Nanobody design against a cyanobacterial Crp/Fnr family regulator

The target was a Crp/Fnr family transcriptional regulator from Cyanobacteriota, possibly a single domain of the protein.

Target sequence: MTVSSANVPAIAIEAIVQRIFAFRQITPLDRRLLKSAMLSANRLNEKDRCQINRVHQGIQDGLILVVE

Starting nanobody (VHH, 125 residues): QVQLVESGGGSVQAGGSLRLSCAASGKTSSIRIVGWFRQAPGKEREGVAALLPNFGFDYYADSVKGRFTVSLDNAKNTVYLQMNSLKPEDTALYYCAAGLDFLGNVLDPSDYDYWGQGTQVTVSA

Structure prediction before any mutation:
């Protein structure tokens, strides 16, 4: 079965990222949801790539707390 | 701006283990993804494993799943590839690669910006 990931991961990724920045933290659930969306084996569109990179930068800069 | 140095290669008999190291230096805070790739003589470079350091996500090619494990030592800016249950078909030059952007296909070498020189792994029957 072939599933287009361009529609599903893009929507889910933006919503997950919005939550992360609203609370300035990334939880284990956030990480599981992001991993699932990113593992779709399809290329991410530019918007989603930018959103993921914003999270990376936020973690690196100490703006996003990694919650275990 | 990023330098990668692999080490830990060598010769081992089938069923054996090796741990490869990828030491990163330079602007390492810009790294979004680290990948391990391998190339056997006369074959195309193939993705083996990848790690997203800030998320702790690991990914593996099907051919190595269950046998290889990628990990990170943040204090040393070093990513490891633990290779267990090695087979002769694992014989290859192994490369560490770093990407400054996450592009979605973690095992595609065209998505990586910086590369090490490679370390040879030879598995004898």
């Amino acid at each position: 079965m072939t599933v287009s990931s361009a529609n599903v991961p893009a929507i889910a990724i933006e919503a997950i990222v919005q939550r992360i920045f609203a609370f300035r933290q990334i939880t284990p659930l956030d990480r599981r949801l992001l991993k699932s969306a990113m593992l779709s084996a399809n290329r991410l569109n530019e918007k989603d790539r930018c959103q993921i990179n914003r999270v990376h930068q936020g973690i690196q800069d100490g703006l996003i707390l990694v919650v275990e | 701006q990023v330098q990668l140095v692999e080490s830990g290669g060598g010769s081992v008999q089938a069923g054996g283990s090796l741990r490869l190291s990828c030491a990163a230096s330079g602007k390492t805070s810009s790294i979004r993804i680290v990948g391990w790739f391998r190339q056997a003589p006369g074959k195309e470079r193939e993705g083996v494993a990848a790690l997203l350091p800030n998320f702790g996500f690991d990914y593996y090619a099907d051919s190595v799943k269950g046998r290889f494990t990628v990990s990170l030592d943040n204090a040393k800016n070093t990513v490891y590839l633990q290779m267990n249950s090695l087979k002769p078909e694992d014989t290859a030059l192994y490369y560490c690669a770093a990407g400054l952007d996450f592009l979605g296909n973690v095992l595609d070498p065209s998505d990586y910006d910086y590369w090490g020189q490679g370390t040879q792994v030879t598995v004898s029957a």

The site comprised helical stretches of the target from Arg31 to Leu39 and from Arg49 to Ile59, plus the loop from Ser40 to Leu44. Residues are numbered sequentially along each chain, without an antibody numbering scheme. Nothing was assayed: all structures and effects on binding are model predictions. In each step, a script mutated the best nanobody so far, called the parent, and the variant was compared with it.

Step 1 combined R32S in CDR1 with Y59D in CDR2. The binder's Arg32 lay against target His56 and hydrogen-bonded to Gln57, while its Tyr59 rested on target Lys35 and Leu39. Predicted binding was about unchanged, and the parent stayed. Ser32 still reached target His56 and Asp59 still reached Leu39. The Gln57 bond, the contact from position 59 to Lys35 and a salt bridge from binder Asp108 to target Arg43 were lost, apparently at little net cost.

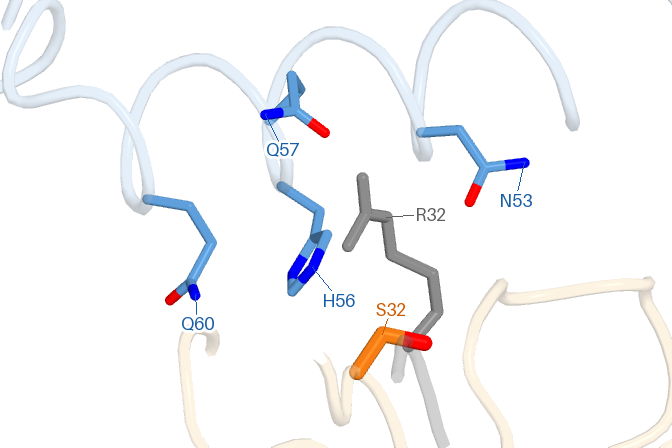
R32S near target Asn53, His56, Gln57 and Gln60, with the old side chain gray, the new one orange and target residues blue, as in all close-ups. These views use one predicted model apiece and draw its polar contacts as dashes; the text counts only contacts that most of the models share.

Step 2 paired Y59D with I31R in CDR1, where Ile31 had no consistent contact with the target. This variant was less likely to bind, by the model, which could not place it reliably, and it was dropped. Since Y59D had been tolerated in step 1, suspicion fell on I31R. A long, charged side chain there may have disturbed the shape of CDR1.

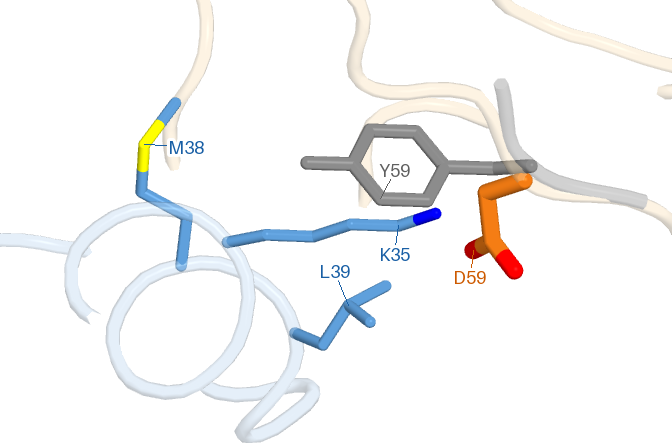
Y59D overlaid on the parent's pose, near target Lys35, Met38 and Leu39.

Step 3 made N54G in CDR2 and D101E in CDR3. The binder's Asn54 hydrogen-bonded to target His56, and its Asp101 to target Asn53. The pair was predicted to boost binding and became the parent. Gly54 held His56 through its backbone, Glu101 formed a salt bridge with target Arg49, and binder Phe55 picked up target Leu34. Glutamate's extra reach and glycine's freedom in a turn could each have helped, but neither was tested alone.

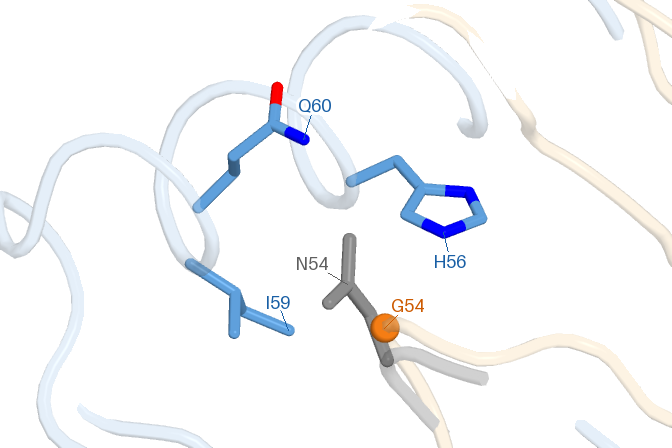
N54G beside target His56, Ile59 and Gln60.

Step 4 replaced two aromatic rings through F57M and F102T. In CDR2, Phe57 lay across target Arg31, Leu34, Lys35 and Met38; in CDR3, Phe102 sat against target Met38, Leu44 and Ile52. The variant was expected to bind about as well as the parent, which was retained. Met57 kept the old contacts except Met38, whereas Thr102 only grazed its surroundings. Methionine, being long and nonpolar, probably covered enough of the same surface.

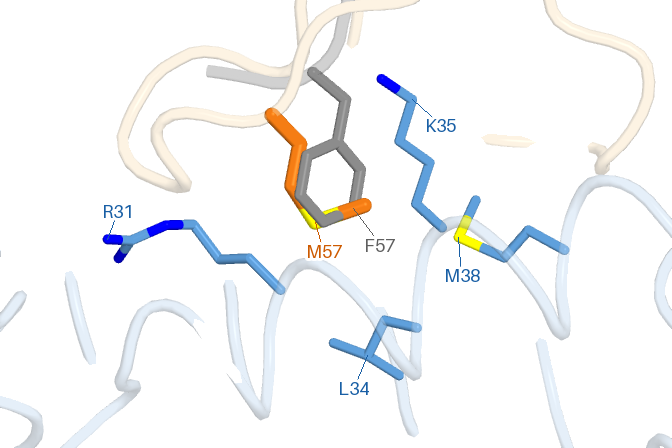
F57M among target Arg31, Leu34, Lys35 and Met38.

Step 5 introduced F55L and F57L. The binder's Phe55 was nestled among target Ile26, Leu34, Ile52, Val55, His56 and Ile59, and Phe57 lay along the helix bearing Lys35. The result was expected to be a weaker binder and was set aside. Leu55 retained only target Val55, and Leu57 only Arg31 and Met38. Leucine preserved the nonpolar character but seemed too small to fill the broad pocket around position 55.

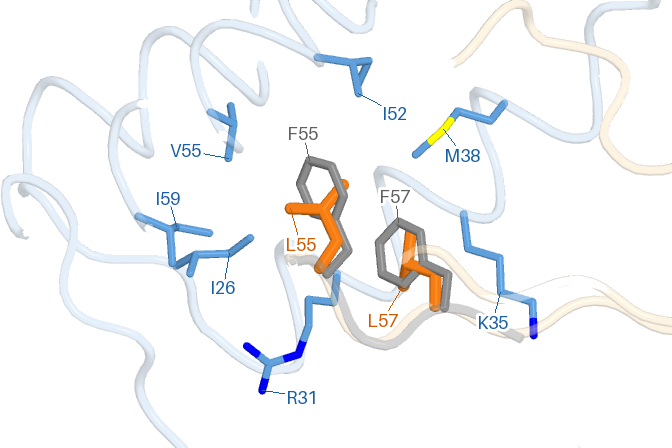
F55L and F57L with target Ile26, Arg31, Lys35, Met38, Ile52, Val55 and Ile59.

Step 6 tried R32K with D58P. In this parent, binder Arg32 hydrogen-bonded to target Asn53 and Gln57 and leaned on His56. Binder Asp58 held target Lys35 by both a salt bridge and a backbone hydrogen bond. The mutations were predicted to diminish binding sharply and were discarded. No dependable complex emerged. Proline lacks an amide hydrogen and restricts the backbone, so it may have distorted the strand next to Phe57, though a contribution from lysine could not be excluded.

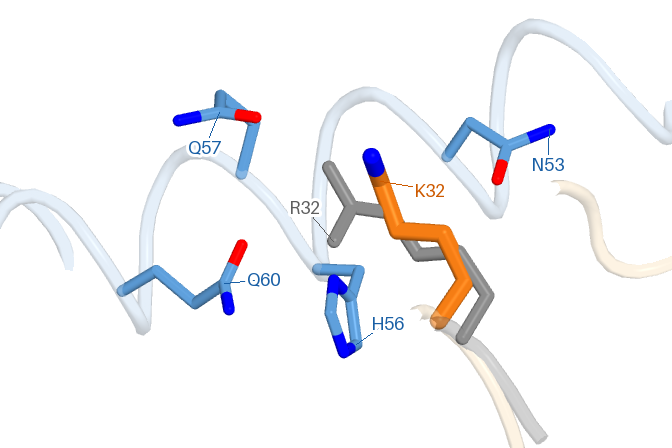
R32K near target Asn53, His56, Gln57 and Gln60.

Step 7 combined F57R and F102I, changing the binder rings that flanked target Met38. By the model, the variant was far less likely to bind; its position was uncertain, and the parent stood. Arg57 would have brought positive charge close to target Arg31 and Lys35 while giving up nonpolar cover of Leu34, a plausible cause, although the mutations were not separated.

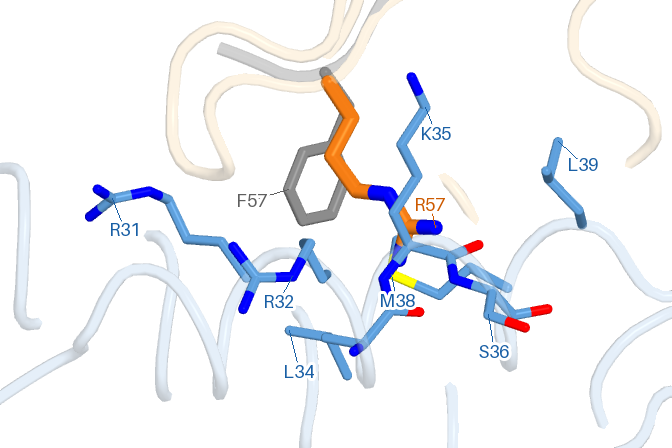
F57R overlaid on the parent's pose, near target Arg31, Leu34, Lys35 and Met38.

Step 8 made E101A and F102R in CDR3. Binder Glu101 was paired with target Arg49, and Phe102 touched target Met38, Leu44 and Ile52. A much weaker binder was expected, and neither mutation was kept. The model found no convincing arrangement. Removing an acid and adding a base near Arg49 may have turned attraction into repulsion, while also placing a charge on a nonpolar patch.

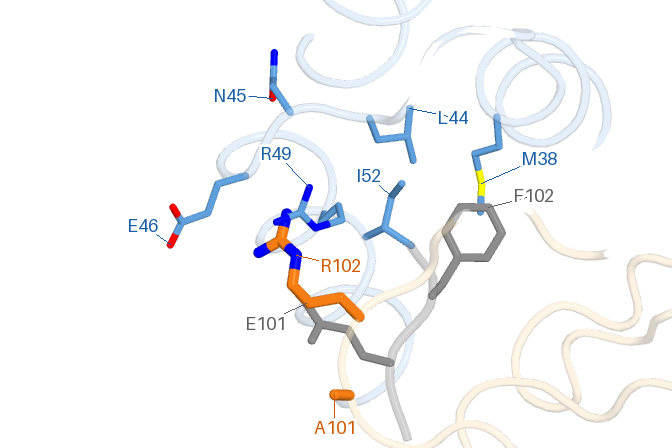
E101A and F102R overlaid on the parent's pose, near target Met38, Leu44, Arg49 and Ile52.

Step 9 brought in S29Y and D58L. The backbone of binder Ser29 hydrogen-bonded to target Gln60, and Asp58 made its salt bridge and backbone bond to target Lys35. There was no appreciable change in predicted binding, so the parent remained. Tyr29 kept its backbone bond, lay against Gln60 and hydrogen-bonded to target Asp61. Leu58 kept the backbone bond to Lys35 but lost the salt bridge, and binder Asp111 lost its own with target Arg43. Either gains offset losses, or these salt bridges were worth little.

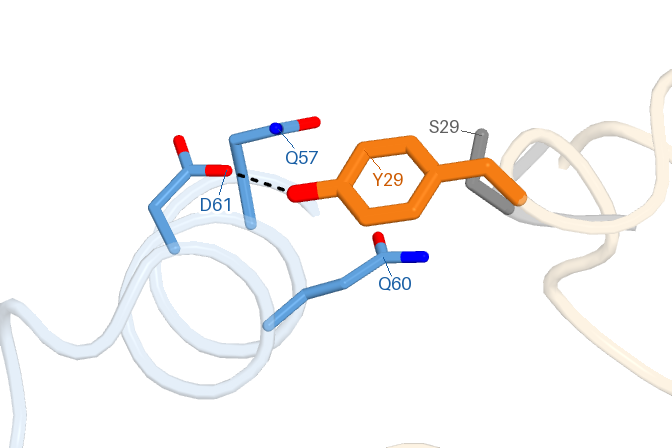
S29Y beside target Gln57, Gln60 and Asp61.

Step 10 changed neighboring CDR2 residues with G54R and F55D. Gly54 bonded through its backbone to target His56, and Phe55 filled the pocket lined by target Ile52, Val55 and Ile59. The pair was predicted to diminish binding greatly and was rejected. The nanobody no longer had a well-defined place on the target. Burying a carboxylate among nonpolar side chains is costly and was the likelier cause, though arginine may also have strained the turn.

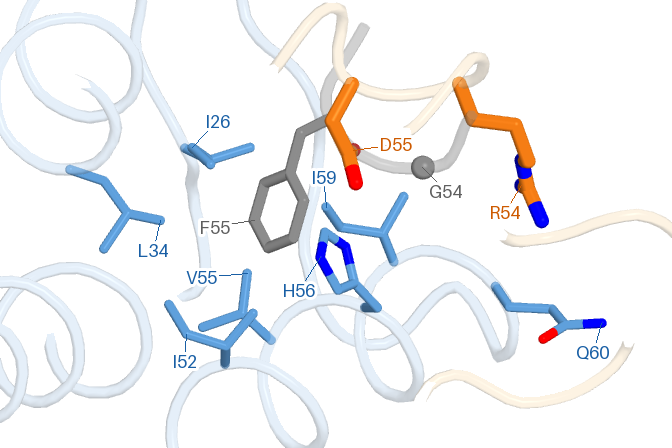
G54R and F55D with target Ile26, Leu34, Ile52, Val55, His56 and Ile59.

Step 11 joined R32K to F57G. Binder Arg32 contacted target Asn53, His56 and Gln57, and Phe57 covered target Leu34 and its helical neighbors. The model rated this variant much less likely to bind and could not dock it with confidence, so it went no further. Glycine left nothing to cover the helix, which could explain the loss. R32K never appeared alone, and its effect stayed unknown.

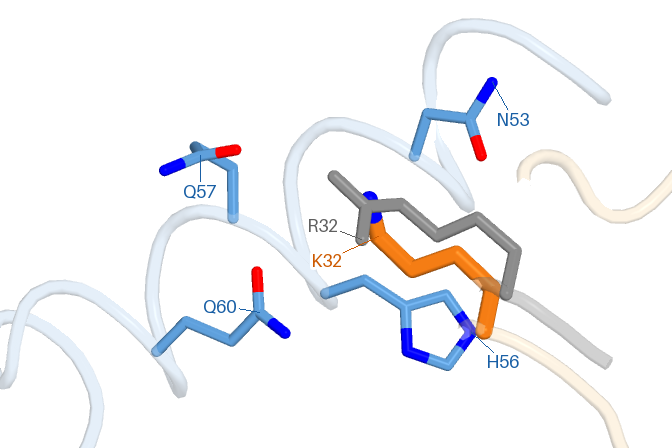
R32K with target Asn53, His56, Gln57 and Gln60.

Step 12 tested F57L with F102I, again replacing the rings on either side of target Met38. Binding was predicted to stay roughly level, and the parent was kept. Leu57 touched target Arg31 and Lys35, while Ile102 touched target Ile52 and made a backbone hydrogen bond to Asn53. The tolerance of this pair pointed to F55L as the main liability in step 5, and to F57R in step 7.

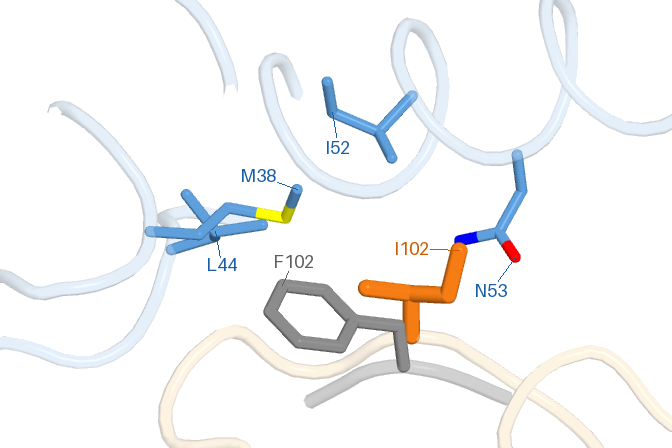
F102I near target Met38, Leu44, Ile52 and Asn53.

Step 13 paired F57D with G104T. Binder Phe57 lay on the target helix from Arg31 to Met38, and Gly104 in CDR3 only brushed target Met38 and Leu44. The variant was expected to be a far weaker binder and was dropped. It had no reliable placement. Although aspartate might seem to suit target Arg31 and Lys35, the ring had probably relied on their nonpolar stems and on Leu34 and Met38. The role of G104T was unresolved.

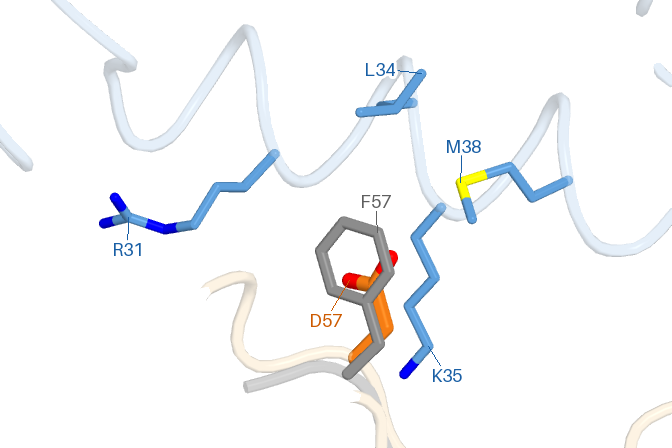
F57D overlaid on the parent's pose, near target Arg31, Leu34, Lys35 and Met38.

Step 14 made F57S alone, at the ring contacting target Arg31, Leu34, Lys35 and Met38. This was predicted to diminish binding severely, leaving the parent in place. The complex again became uncertain, and this time position 57 alone was responsible. With methionine and leucine tolerated, the position appeared to need a sizable hydrophobic side chain, though not necessarily a ring.

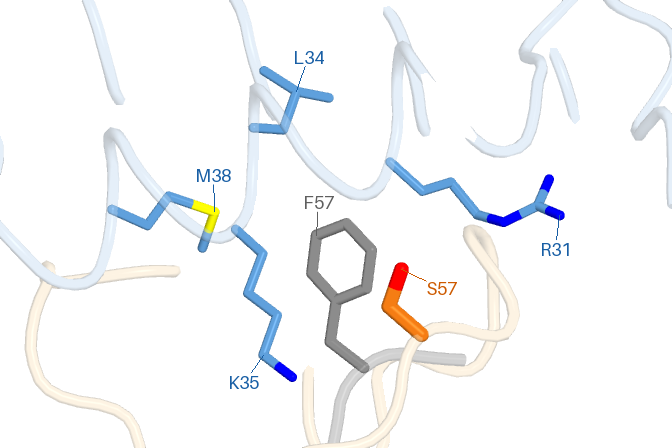
F57S among target Arg31, Leu34, Lys35 and Met38.

Step 15 combined Y59D and G104Y. In this parent, binder Tyr59 touched target Leu39, and Gly104 skimmed target Met38 and Leu44. The variant was about as likely to bind, by the model, and was not adopted. Asp59 kept Leu39, Tyr104 lay along target Ala41, Asn42 and Arg43, and binder Phe102 gained target Asn53 and His56. However, CDR1 lost its hydrogen bonds to target Gln57 and Gln60, and Phe55 lost target Ile26, so the changes may have cancelled out.

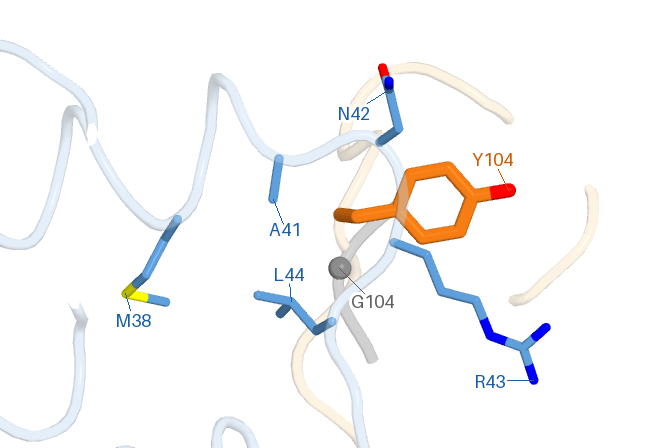
G104Y with target Met38, Ala41, Asn42, Arg43 and Leu44.

Step 16 introduced P53M and G104E. Binder Pro53 made only glancing contact with target His56, as did Gly104 with target Met38 and Leu44. The pair was predicted to diminish binding and was not carried forward. Yet Met53 made a backbone bond to His56, and Glu104 touched target Asn42 and Arg43, hydrogen-bonded to the Leu44 backbone and formed a salt bridge with Arg49. Binder Leu103 did lose Arg49, but the contacts did not readily explain the decline. Removing proline may have loosened CDR2.

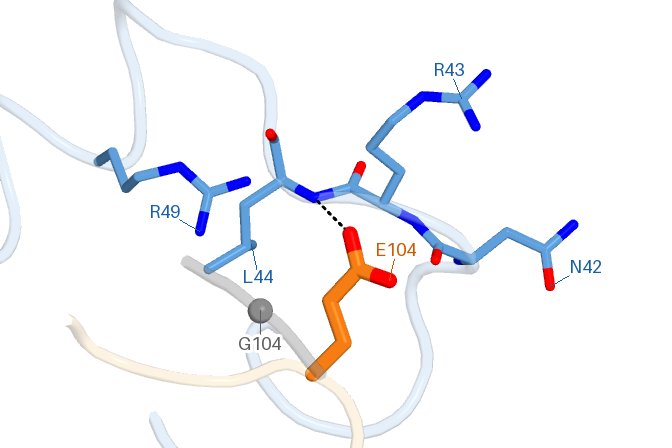
G104E near target Asn42, Arg43, Leu44 and Arg49.

Step 17 made N105G alone, at a CDR3 residue with no lasting target contact. The expected strength of binding hardly moved, and the parent stayed. Gly105 came only lightly against target Asn42 and Arg43, suggesting that the asparagine had contributed little.

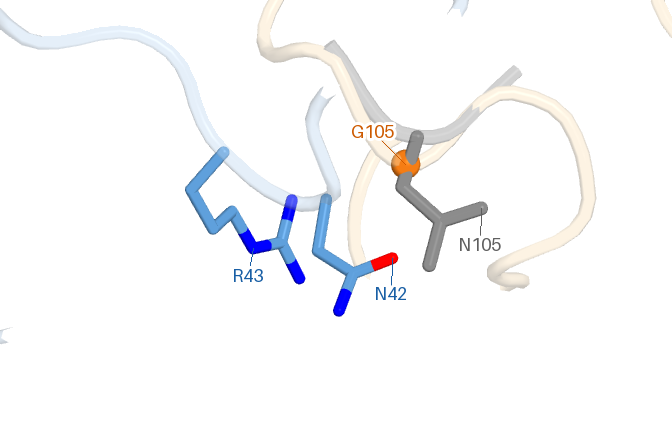
N105G beside target Asn42 and Arg43.

Step 18 combined N105G, at that same noncontacting position, with F102Y, whose old ring touched target Met38, Leu44 and Ile52. This variant was expected to be a stronger binder and became the parent. Tyr102 kept Met38 and Ile52, gave up Leu44, reached target Asn53 and His56, and hydrogen-bonded to His56. Binder Leu52 also met target Met38 and Tyr59 bonded to the target Lys35 backbone, while Ser29 lost target Gln60. Because N105G alone had been neutral, the gain probably came from tyrosine, whose hydroxyl suited the polar rim of this patch. A joint effect remained possible.

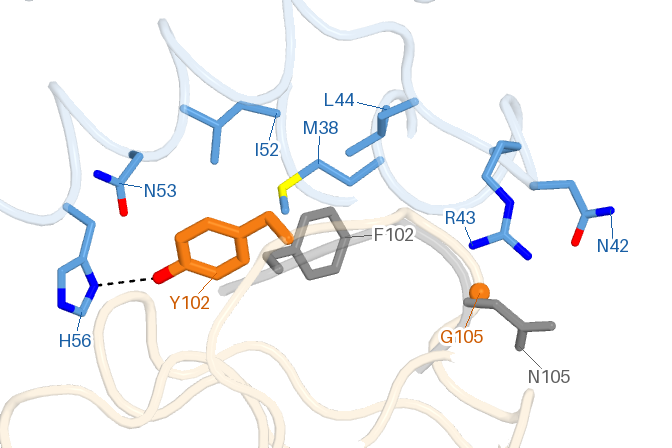
F102Y and N105G with target Met38, Asn42, Ile52, Asn53 and His56.

Step 19 made D111S in CDR3, where Asp111 formed a salt bridge with target Arg43. The variant was more likely to bind, by the model, and replaced the parent. Ser111 had no persistent target contact, but binder Phe55 gained target Met38 and Val106 gained target Leu39. Binder Leu52 lost Met38, and Tyr59 lost its contacts with Lys35. The contacts gave no clear explanation; releasing the salt bridge may have let the nanobody settle better onto the nonpolar surface.

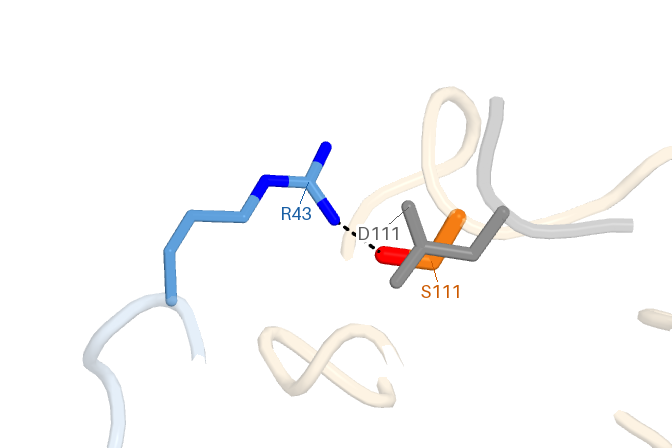
D111S near target Arg43.

The best design overall carried N54G, D101E, F102Y, N105G and D111S. It was expected to be a far stronger binder than the starting nanobody, and its interface was modelled with confidence.

Final sequence: QVQLVESGGGSVQAGGSLRLSCAASGKTSSIRIVGWFRQAPGKEREGVAALLPGFGFDYYADSVKGRFTVSLDNAKNTVYLQMNSLKPEDTALYYCAAGLEYLGGVLDPSSYDYWGQGTQVTVSA

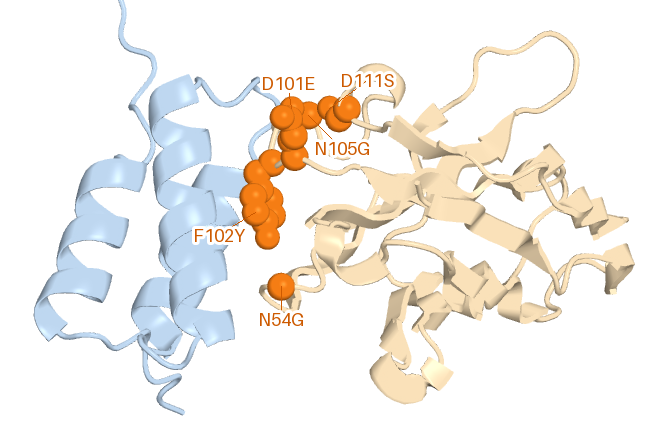
The final complex, with the target pale blue, the binder pale orange and side chains that differ from the start as orange spheres.

The predictions favored a hydrophobic core built on binder positions 55, 57 and 102. Position 55 did best with phenylalanine, filling the pocket of target Leu34, Met38, Ile52, Val55, His56 and Ile59. Position 57 needed a large nonpolar side chain across target Arg31, Leu34, Lys35 and Met38, with methionine or leucine able to stand in for phenylalanine. Position 102 tolerated threonine and isoleucine, but the best designs had tyrosine, covering target Met38 and Ile52 while hydrogen-bonding to His56. Around this core, binder Leu52, Tyr59 and Val106 covered target Leu39, Asp58 held Lys35, Arg32 leaned on His56, and Leu103 lay against Arg49 with a backbone bond to Leu44.

The model disfavored small, polar or charged residues at 57. In paired mutations, it also disfavored leucine or aspartate at 55, arginine at 31 or 102, and proline at 58. Gly54 and Glu101 were favored as a pair, although their bonds to the target did not persist in the final complex. Despite the site's basic residues, salt bridges were a poor guide to predicted binding: a variant that added one to target Arg49 fared worse, and one that gave up a bridge to Arg43 fared better. The predictions favored preserving nonpolar coverage first and adding polar contacts at its edge.